User: What is the target, and where does the antibody sit on it?

Model: It is a TF-B3 domain-containing protein from the plant order Malpighiales, possibly just one domain of it. The site is a polar surface of strands and loops beside a helix. All structures and binding outcomes here are computed predictions, and none comes from an experiment.

User: Here is the target: MEQHLFTKLLSQTDTSHRLTIPVANLGDFDIPSGQHAINIEATDTTEQQWTFTLSIRRNNNPNPRPVFNGQWIRFVREKGLRAGDRIVFSRQQTEGDGVQYRIRAEREIFNIWVNVQ

And the starting antibody Fv: VH: EVQLQESGPSLVKPSQTLSLTCSVTGDSITRRLWSWIRKFPGNKLEYMGYISRKGKAHYHPSLKSRISITRDTSKNQHYLQLSSVTTEDTATYYCANNKGEYWGEGTLVTVSA VL: DIVLTQSPATLSVTPGDSVSLSCRASQSVGNLLHWYQQKSHESPRLLIKYATQRLSGIPSRFSGSGSGTDFTLSINSVETEDFGMYFCQQTFGNTRTFGGGTKLEIK

Co-folded model of the target and the binder:
């Protein structure tokens, strides 16, 4: 039903500029051959819609560094995220029409990860 | 294919509630995000808000105190209510999917005494 | 709110001319900028999403470019069916906003 794609502990750069995504998870986004950026529609735990731009490196670079831009920094600011918080990114097969991405932000409080709405 | 049609009164008096229906055919309203947009005289477009696949609405902050977007999944319809209208709410009202790929024909609502 | 400024307000051309319509954002919107056409008495029609991506069924004479704050819609060899209003829209901000439009009219 819901497939986990990645969990990322946010760095200071992730909360101030862009989110660097683990390279091992890039294949889960079904990026068309030859494309260097795609837009990902994700829904948060309040059912608010976000568009993140996944930028990937050009073909002639052996060490790609995929990042989320687009509304990423607005997501950080609206949720009040900071370094040490984490995000959980997943996808869900929807009835009949395809894939819905979901994003959840979490904060560690007394050794328990709590949803940040 | 997906088609949308707005319906409702074309004339509303100040202080009343403007109520519009968007009827959707060709897809279930639970499979997409649906939005309301209005166009004022003078070609100014304003995004009003949307309703999620699970039925939760999100609104433009300037309208939040007066707007309600709801749905009836059994009729495959979603609804706009805008309370306490003034003549400044006179506009053509459109429903659309939130990506802007499908639009209704629009309905002119005039607010006047 | 993010303000989108479109210029020129009106663009008068002869069919066959090539034109460029400008949209400038008051702050960066990345590539979250979209172009709509609206002909008289019709609903808006999405032409270009994410600055450069033409929707299926949109003629190849339409193209989009730019990122950040400066965006352009180009129409190569305008056809009589292209006359009407053109709006840009951003979906980056807390609120989605539209530009004031450019009217493309016959000279």
């Amino acid at each position: 039903m819901e497939q986990h794609l990645f969990t990322k502990l946010l760095s200071q750069t992730d909360t101030s500029h862009r989110l660097t995504i683990p390279v091992a998870n890039l294949g889960d986004f079904d990026i068309p051959s030859g494309q260097h950026a795609i837009n990902i529609e994700a829904t948060d735990t309040t059912e608010q819609q976000w568009t993140f731009t996944l930028s990937i490196r050009r073909n002639n670079n052996p060490n790609p560094r995929p990042v989320f831009n687009g509304q990423w920094i607005r997501f950080v600011r609206e949720k009040g995220l900071r370094a040490g918080d984490r995000i959980v990114f997943s996808r869900q097969q929807t009835e009949g029409d395809g894939v819905q991405y979901r994003i959840r932000a979490e904060r560690e409080i007394f050794n328990i990860w709590v949803n940040v709405q | 294919e997906v088609q949308l049609q707005e319906s409702g009164p074309s004339l509303v008096k100040p202080s009343q509630t403007l109520s519009l229906t968007c009827s959707v055919t060709g897809d279930s309203i639970t499979r997409r995000l649906w939005s309301w947009i209005r166009k004022f005289p003078g070609n100014k477009l304003e995004y009003m808000g949307y309703i999620s696949r699970k039925g939760k609405a999100h609104y433009h902050p300037s309208l939040k105190s007066r707007i309600s977007i709801t749905r009836d999944t059994s009729k495959n319809q979603h609804y706009l209510q805008l309370s306490s209208v003034t003549t400044e709410d006179t506009a053509t009202y459109y429903c659309a999917n939130n990506k802007g790929e499908y639009w209704g024909e629009g309905t002119l609502v005039t607010v006047s005494a | 709110d993010i303000v989108l400024t479109q210029s020129p307000a009106t663009l008068s051309v002869t069919p066959g001319d090539s034109v460029s319509l400008s949209c400038r954002a008051s702050q960066s919107v990345g590539n979250l900028l979209h172009w709509y056409q609206q002909k008289s008495h019709e609903s808006p029609r999405l032409l270009i999403k994410y600055a450069t991506q033409r929707l299926s069924g949109i003629p190849s004479r339409f193209s989009g470019s730019g990122s950040g704050t400066d965006f352009t819609l180009s129409i190569n060899s305008v056809e009589t069916e292209d006359f009407g209003m053109y709006f840009c829209q951003q979906t980056f901000g807390n609120t989605r906003t539209f530009g004031g439009g450019t009217k493309l009219e016959i000279k």

H: and L: mark heavy- and light-chain residues, numbered sequentially along each chain; target residues have no prefix. What does the mutation H:R53Y do?

Model: Predicted binding is improved. The arginine in CDR-H2 only grazes T43 and Q100, whereas tyrosine lies against D97 and Q100 and hydrogen-bonds to D97. H:R32 also reaches D97, though H:K54 loses its salt bridge to E47. A ring with a polar tip seems to suit this loop, and the variant becomes the incumbent, the best design so far.

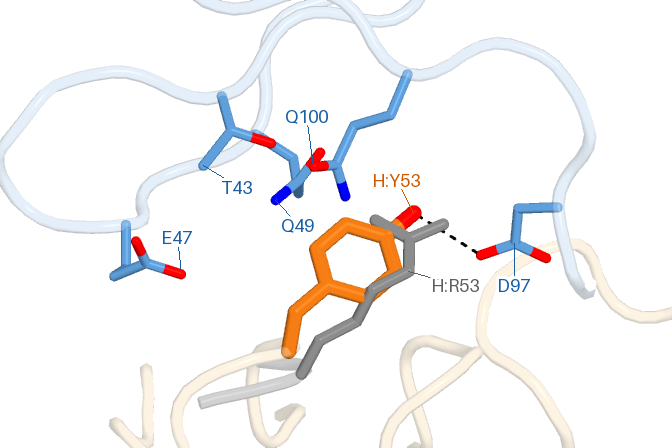
H:R53Y near target D97 and Q100, with the old side chain gray, the new one orange and target residues blue. Dashes in these pictures mark polar contacts in a single prediction; the description keeps to bonds found in a majority of the models.

User: And H:Y53L?

Model: This variant is less likely to bind, by the model. Leucine rests on G98 and V99 but cannot hydrogen-bond to D97, and H:R32 lets go of G96. The H:K54 salt bridge returns, apparently without compensating. Tyrosine stays.

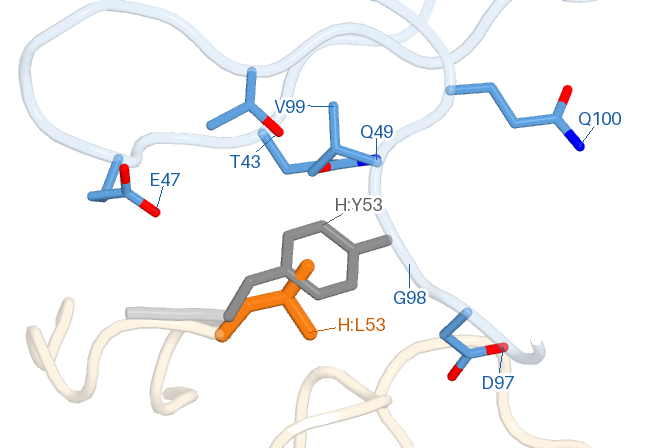
H:Y53L with target D97, G98, V99 and Q100.

User: What about H:K54R with L:F92E?

Model: The pair is computed to be favorable and is carried forward. Arginine forms a salt bridge with E47, although, like lysine, it sits near the positive R102. In CDR-L3, glutamate gives up phenylalanine's packing on G70 and Q71, keeps the backbone hydrogen bonds to Q71 and R74, and adds a salt bridge to R74. Either charge pair could explain the gain.

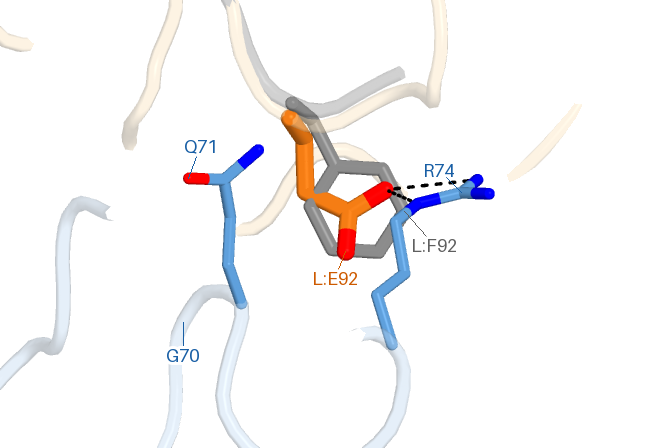
L:F92E with target G70, Q71 and R74.

User: How do H:S52G and L:T91I fare?

Model: Predicted binding is sharply reduced, so both are dropped. Glycine lacks the hydroxyl that bonds serine to E47, and the neighboring H:R54 salt bridge and H:Y53 bond to Q100 disappear too. Isoleucine keeps the backbone bond to Q71. The contacts point toward the heavy-chain mutation, but do not isolate it.

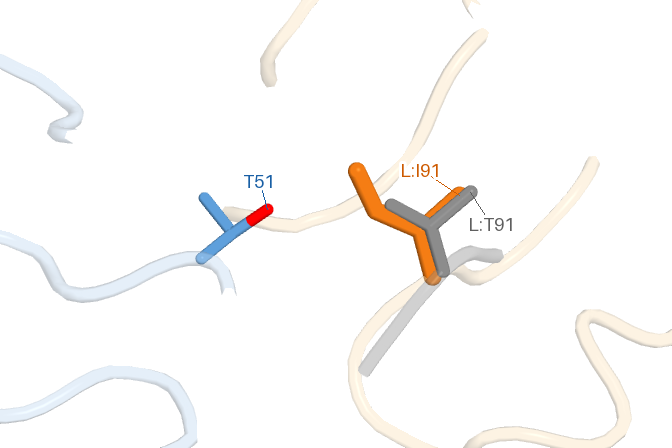
L:T91I with target T51.

User: What does L:G30D do?

Model: Predicted binding is essentially unchanged. Glycine in CDR-L1 has no lasting contact; aspartate touches G70 and hydrogen-bonds to its backbone, while L:N31 gains a bond to T53. Stripping water from a carboxylate may cost what these bonds return. The incumbent stands.

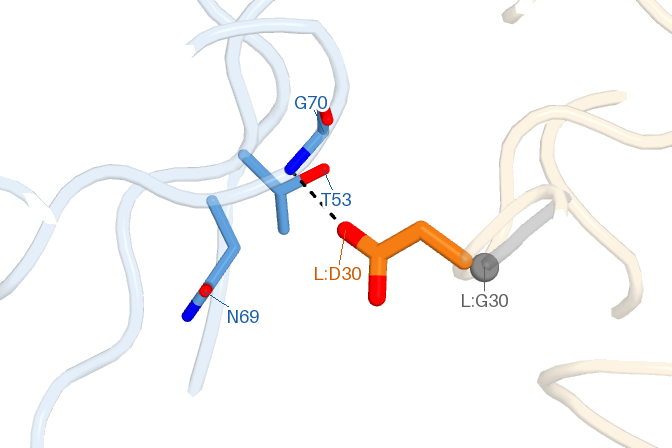
L:G30D with target T53, N69 and G70.

User: And L:Y50I?

Model: The model makes this variant far less likely to bind, and it is discarded. The CDR-L2 tyrosine packs against N39 and hydrogen-bonds to E41. With isoleucine there is no reliable placement of the antibody, so new contacts cannot be read. The shorter, nonpolar side chain presumably cannot replace the ring and hydroxyl.

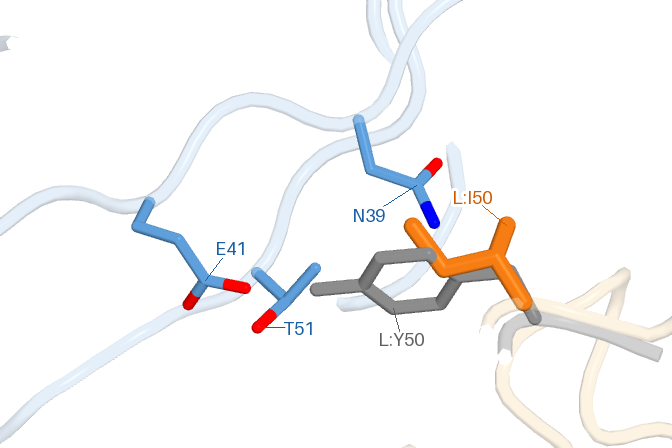
L:Y50I with target N39, E41 and T51.

User: What happens with H:K99Y?

Model: It is computed to be strongly unfavorable. The CDR-H3 lysine lies against D97 and bonds to its backbone. Tyrosine instead meets E41 and bonds to Q49, while H:R32 and H:Y53 lose their bonds to the G96–D97 loop. New light-chain bonds to T53 and E78 do not rescue it. Removing a positive charge between acidic residues is a plausible cause, and lysine stays.

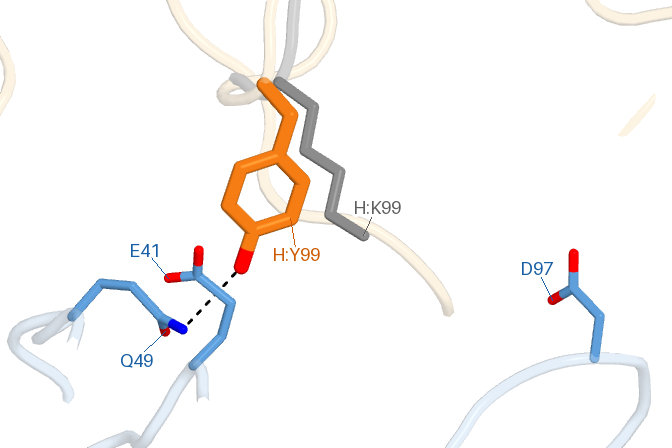
H:K99Y with target E41, Q49 and D97.

User: How about H:K56R with H:H58N?

Model: Predicted binding hardly moves. Both positions lose their bonds to the T46 backbone, and asparagine lacks histidine's packing on E47 and Q48. Arginine still rests on E47, asparagine still bonds to its backbone, and H:R31 picks up E95. The T46 bonds look dispensable here, but the incumbent is retained.

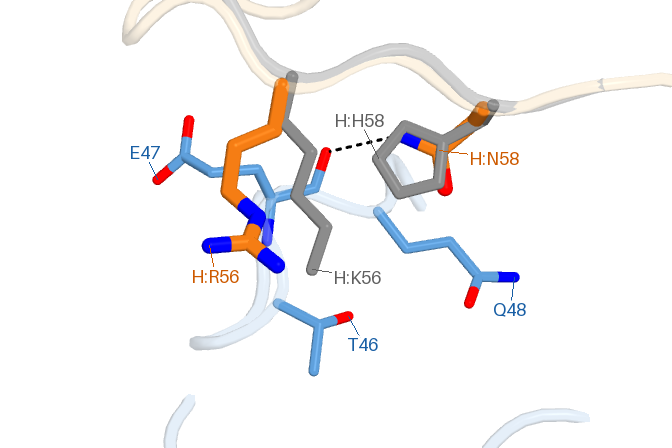
H:K56R and H:H58N with target T46, E47 and Q48.

User: And H:N98Y together with L:G30D?

Model: This variant is more likely to bind, by the model, and becomes the incumbent. Asparagine in CDR-H3 makes no consistent contact, while tyrosine reaches Q49 and packs against it. Aspartate again bonds to the G70 backbone, L:N31 bonds to T53, and L:N94 switches from R74 to E78. Since L:G30D alone is neutral, the tyrosine probably supplies the gain, by itself or in combination.

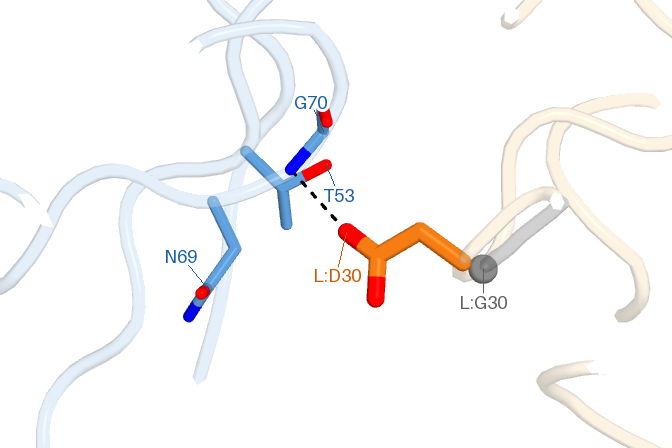
L:G30D with target T53, N69 and G70.

User: What do H:S52H and L:Y50H give?

Model: Predicted binding is reduced, and neither is kept. H:H52 trades serine's hydrogen bond to E47 for one to T43. L:H50 bonds to N39 but loses tyrosine's contacts with E41 and T51. Each gives up a bond to a glutamate, so either may be responsible.

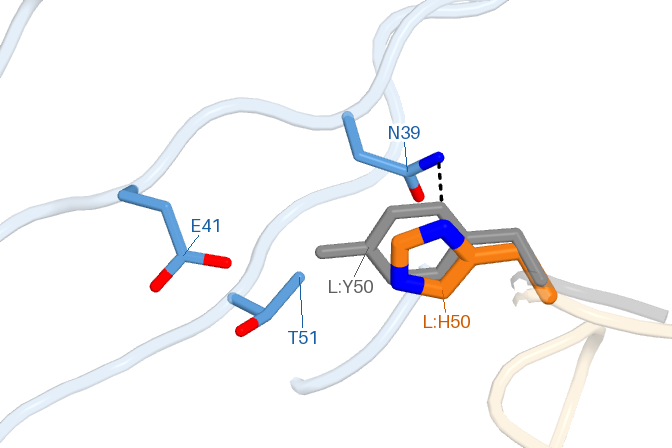
L:Y50H with target N39, E41 and T51.

User: What about H:L33T with L:L32H?

Model: Together they are computed to be highly unfavorable, and no dependable complex emerges. In the incumbent, H:L33 packs on Q49 and bonds to D97 through its backbone, while L:L32 covers T51 and G70. Polar replacements may spoil that packing, though the blame cannot be divided. Both leucines remain.

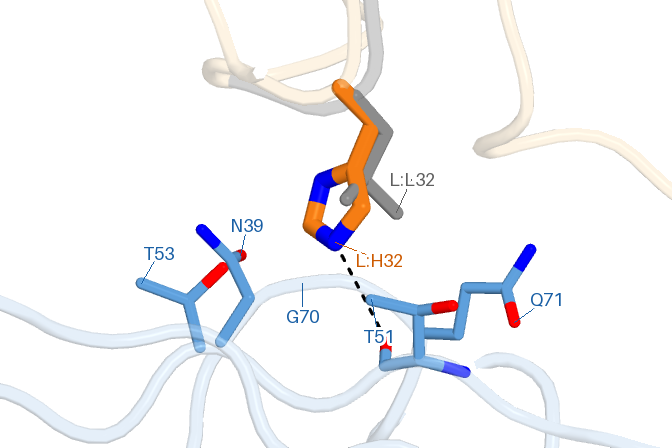
L:L32H with target N39, T51, T53, G70 and Q71.

User: And H:Y50S with L:Y50D?

Model: Predicted binding is greatly reduced, so both tyrosines stay. H:Y50 packs on Q49 and bonds to its backbone; serine holds no contact. L:D50 bonds to N39 but loses E41 and T51, and the CDR-H2 bonds from H:S52 to E47 and H:K56 to T46 also go. Short side chains seem unable to span these gaps.

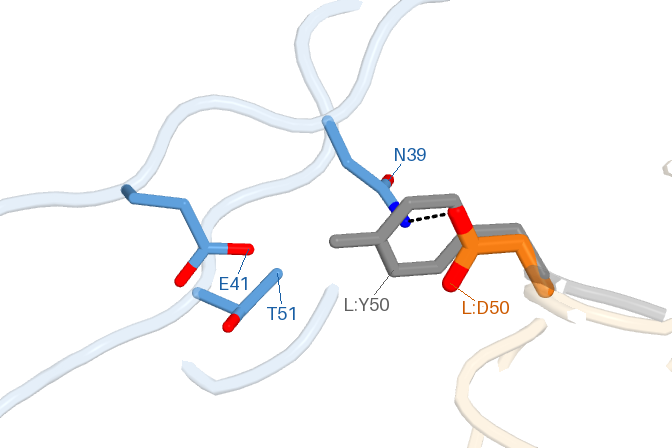
L:Y50D with target N39, E41 and T51.

User: How do H:L33Y and H:Y98H do?

Model: The variant is less likely to bind, by the model, and is set aside. H:Y33 keeps Q49 packing and adds bonds to T43 and E47, but loses the backbone bond to D97. Histidine scarcely reaches Q49. H:Y50 also stops packing on Q49, and H:S52 loses its E47 bond, suggesting that the new contacts come at the expense of existing ones.

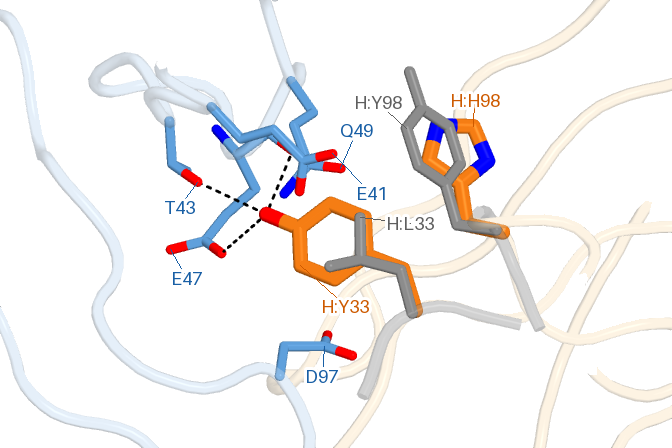
H:L33Y and H:Y98H with target E41, T43, E47, Q49 and D97.

User: What about L:D30S with L:E92N?

Model: Computed binding is reduced by a wide margin, and both are rejected. Serine only brushes N69 and G70. Asparagine keeps the backbone bonds but loses the R74 salt bridge, and L:N94 releases E78. New neutral bonds to Q71 and R74 do not make up for it. The lost charge pair is a likely cause, though not an isolated one.

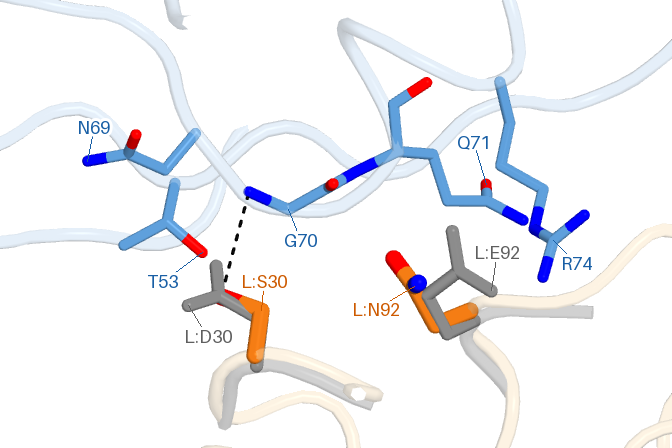
L:D30S and L:E92N with target T53, N69, G70, Q71 and R74.

User: And H:R54Y with H:Y98F?

Model: This combination is computed to be unfavorable, leaving the incumbent in place. H:Y54 still packs on E47 and removes the like charge near R102, but forfeits the salt bridge. Phenylalanine packs on Q49 as tyrosine does. The salt bridge is the clearer loss, although the missing hydroxyl could matter too.

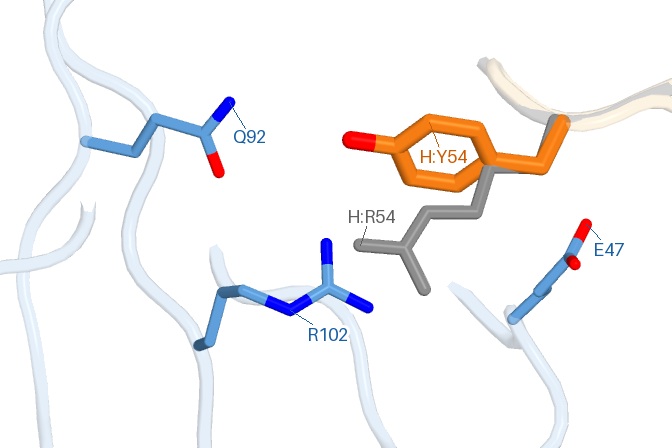
H:R54Y with target E47, Q92 and R102.

User: What do H:S52R and L:T91V do?

Model: By the model, binding becomes much less likely, so neither is adopted. Arginine adds bonds to T43 and Q49 and a salt bridge to E47, but approaches R102, while H:K56 and H:H58 stop packing on E47. Valine loses the backbone bond to Q71. Crowding, charge repulsion or that lost bond may outweigh the additions.

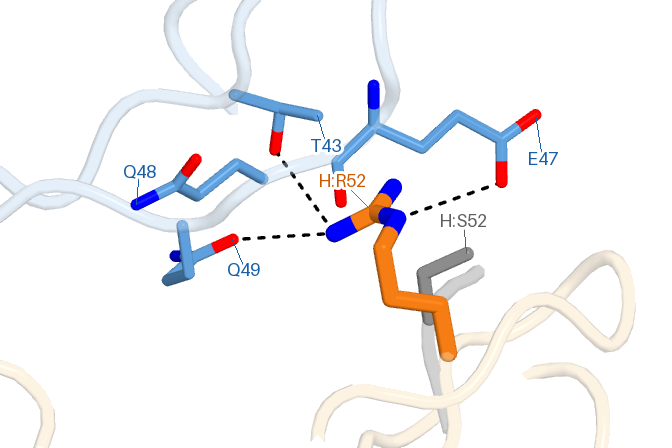
H:S52R with target T43, E47, Q48 and Q49.

User: How about H:Y50H with L:Y50M?

Model: Predicted binding is heavily reduced, and the tyrosines are retained. Histidine loses Q49, and H:S52 loses its bond to E47. Methionine touches N39 but holds neither T51 nor E41. Neither a smaller ring nor a flexible chain appears to reproduce tyrosine's contacts.

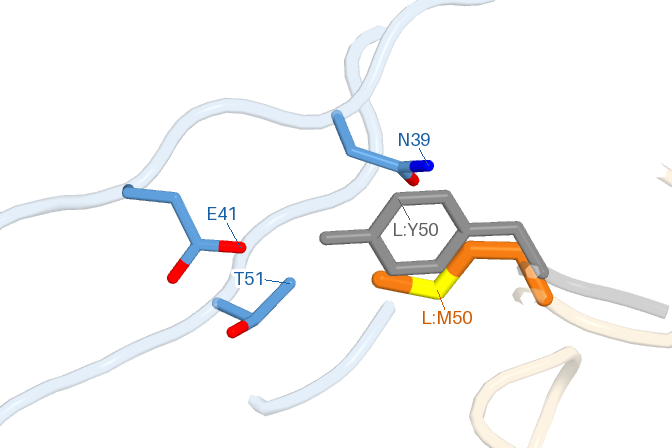
L:Y50M with target N39, E41 and T51.

User: And H:K99R?

Model: Predicted binding is about the same, so lysine stays. Arginine gives up the D97 contacts and forms a salt bridge with E41. Given the result with tyrosine, positive charge seems to matter more here than which acidic residue it meets.

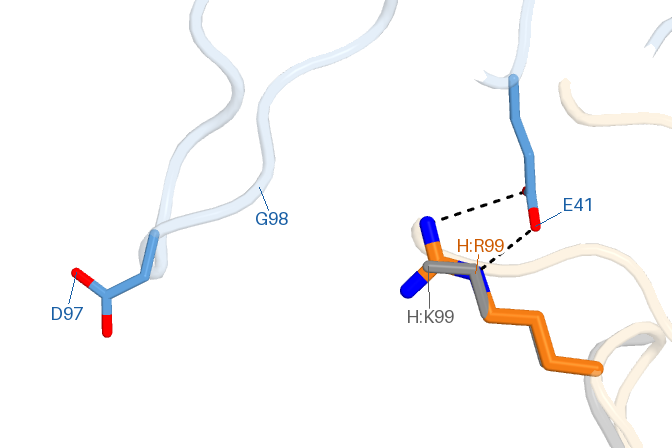
H:K99R with target E41, D97 and G98.

User: Which design comes out best?

Model: The one carrying H:R53Y, H:K54R, H:N98Y, L:G30D and L:F92E. Its predicted binding is greatly improved over the start, and its interface is modelled with confidence.

Its sequence is: VH: EVQLQESGPSLVKPSQTLSLTCSVTGDSITRRLWSWIRKFPGNKLEYMGYISYRGKAHYHPSLKSRISITRDTSKNQHYLQLSSVTTEDTATYYCANYKGEYWGEGTLVTVSA VL: DIVLTQSPATLSVTPGDSVSLSCRASQSVDNLLHWYQQKSHESPRLLIKYATQRLSGIPSRFSGSGSGTDFTLSINSVETEDFGMYFCQQTEGNTRTFGGGTKLEIK

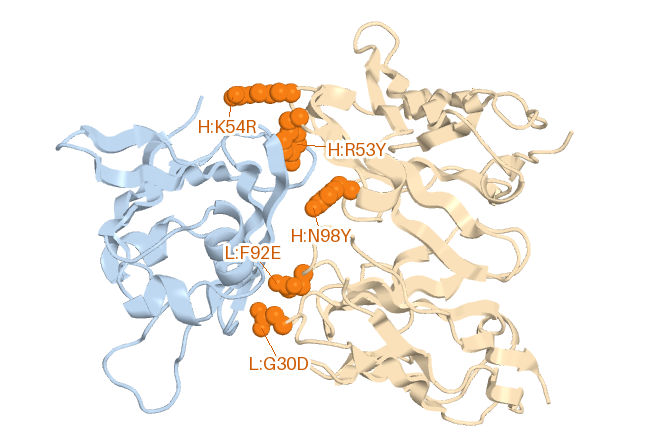
The whole final complex, with the target pale blue, the binder pale orange and side chains that differ from the start as orange spheres.

User: So what does this target want from a binder?

Model: The predictions favor tyrosines that both pack and hydrogen-bond: H:Y53 at D97 and Q100, H:Y50 at Q49, and L:Y50 at N39, T51 and E41. H:Y98 adds further packing on Q49. They also favor complementary charges, with lysine or arginine at H:99 near E41 and D97, arginine at H:54 facing E47, and glutamate at L:92 facing R74. Around these, the best design keeps a small hydroxyl at H:52, threonine at L:91 and leucines at H:33 and L:32, while H:56 and H:58 appear more tolerant.

The predictions argue against shrinking those tyrosines, neutralizing those charges, or adding bulk beside E47 at the cost of existing contacts. The evidence is firmest at H:53, H:99 and L:50, which are each varied alone; elsewhere it rests largely on paired mutations.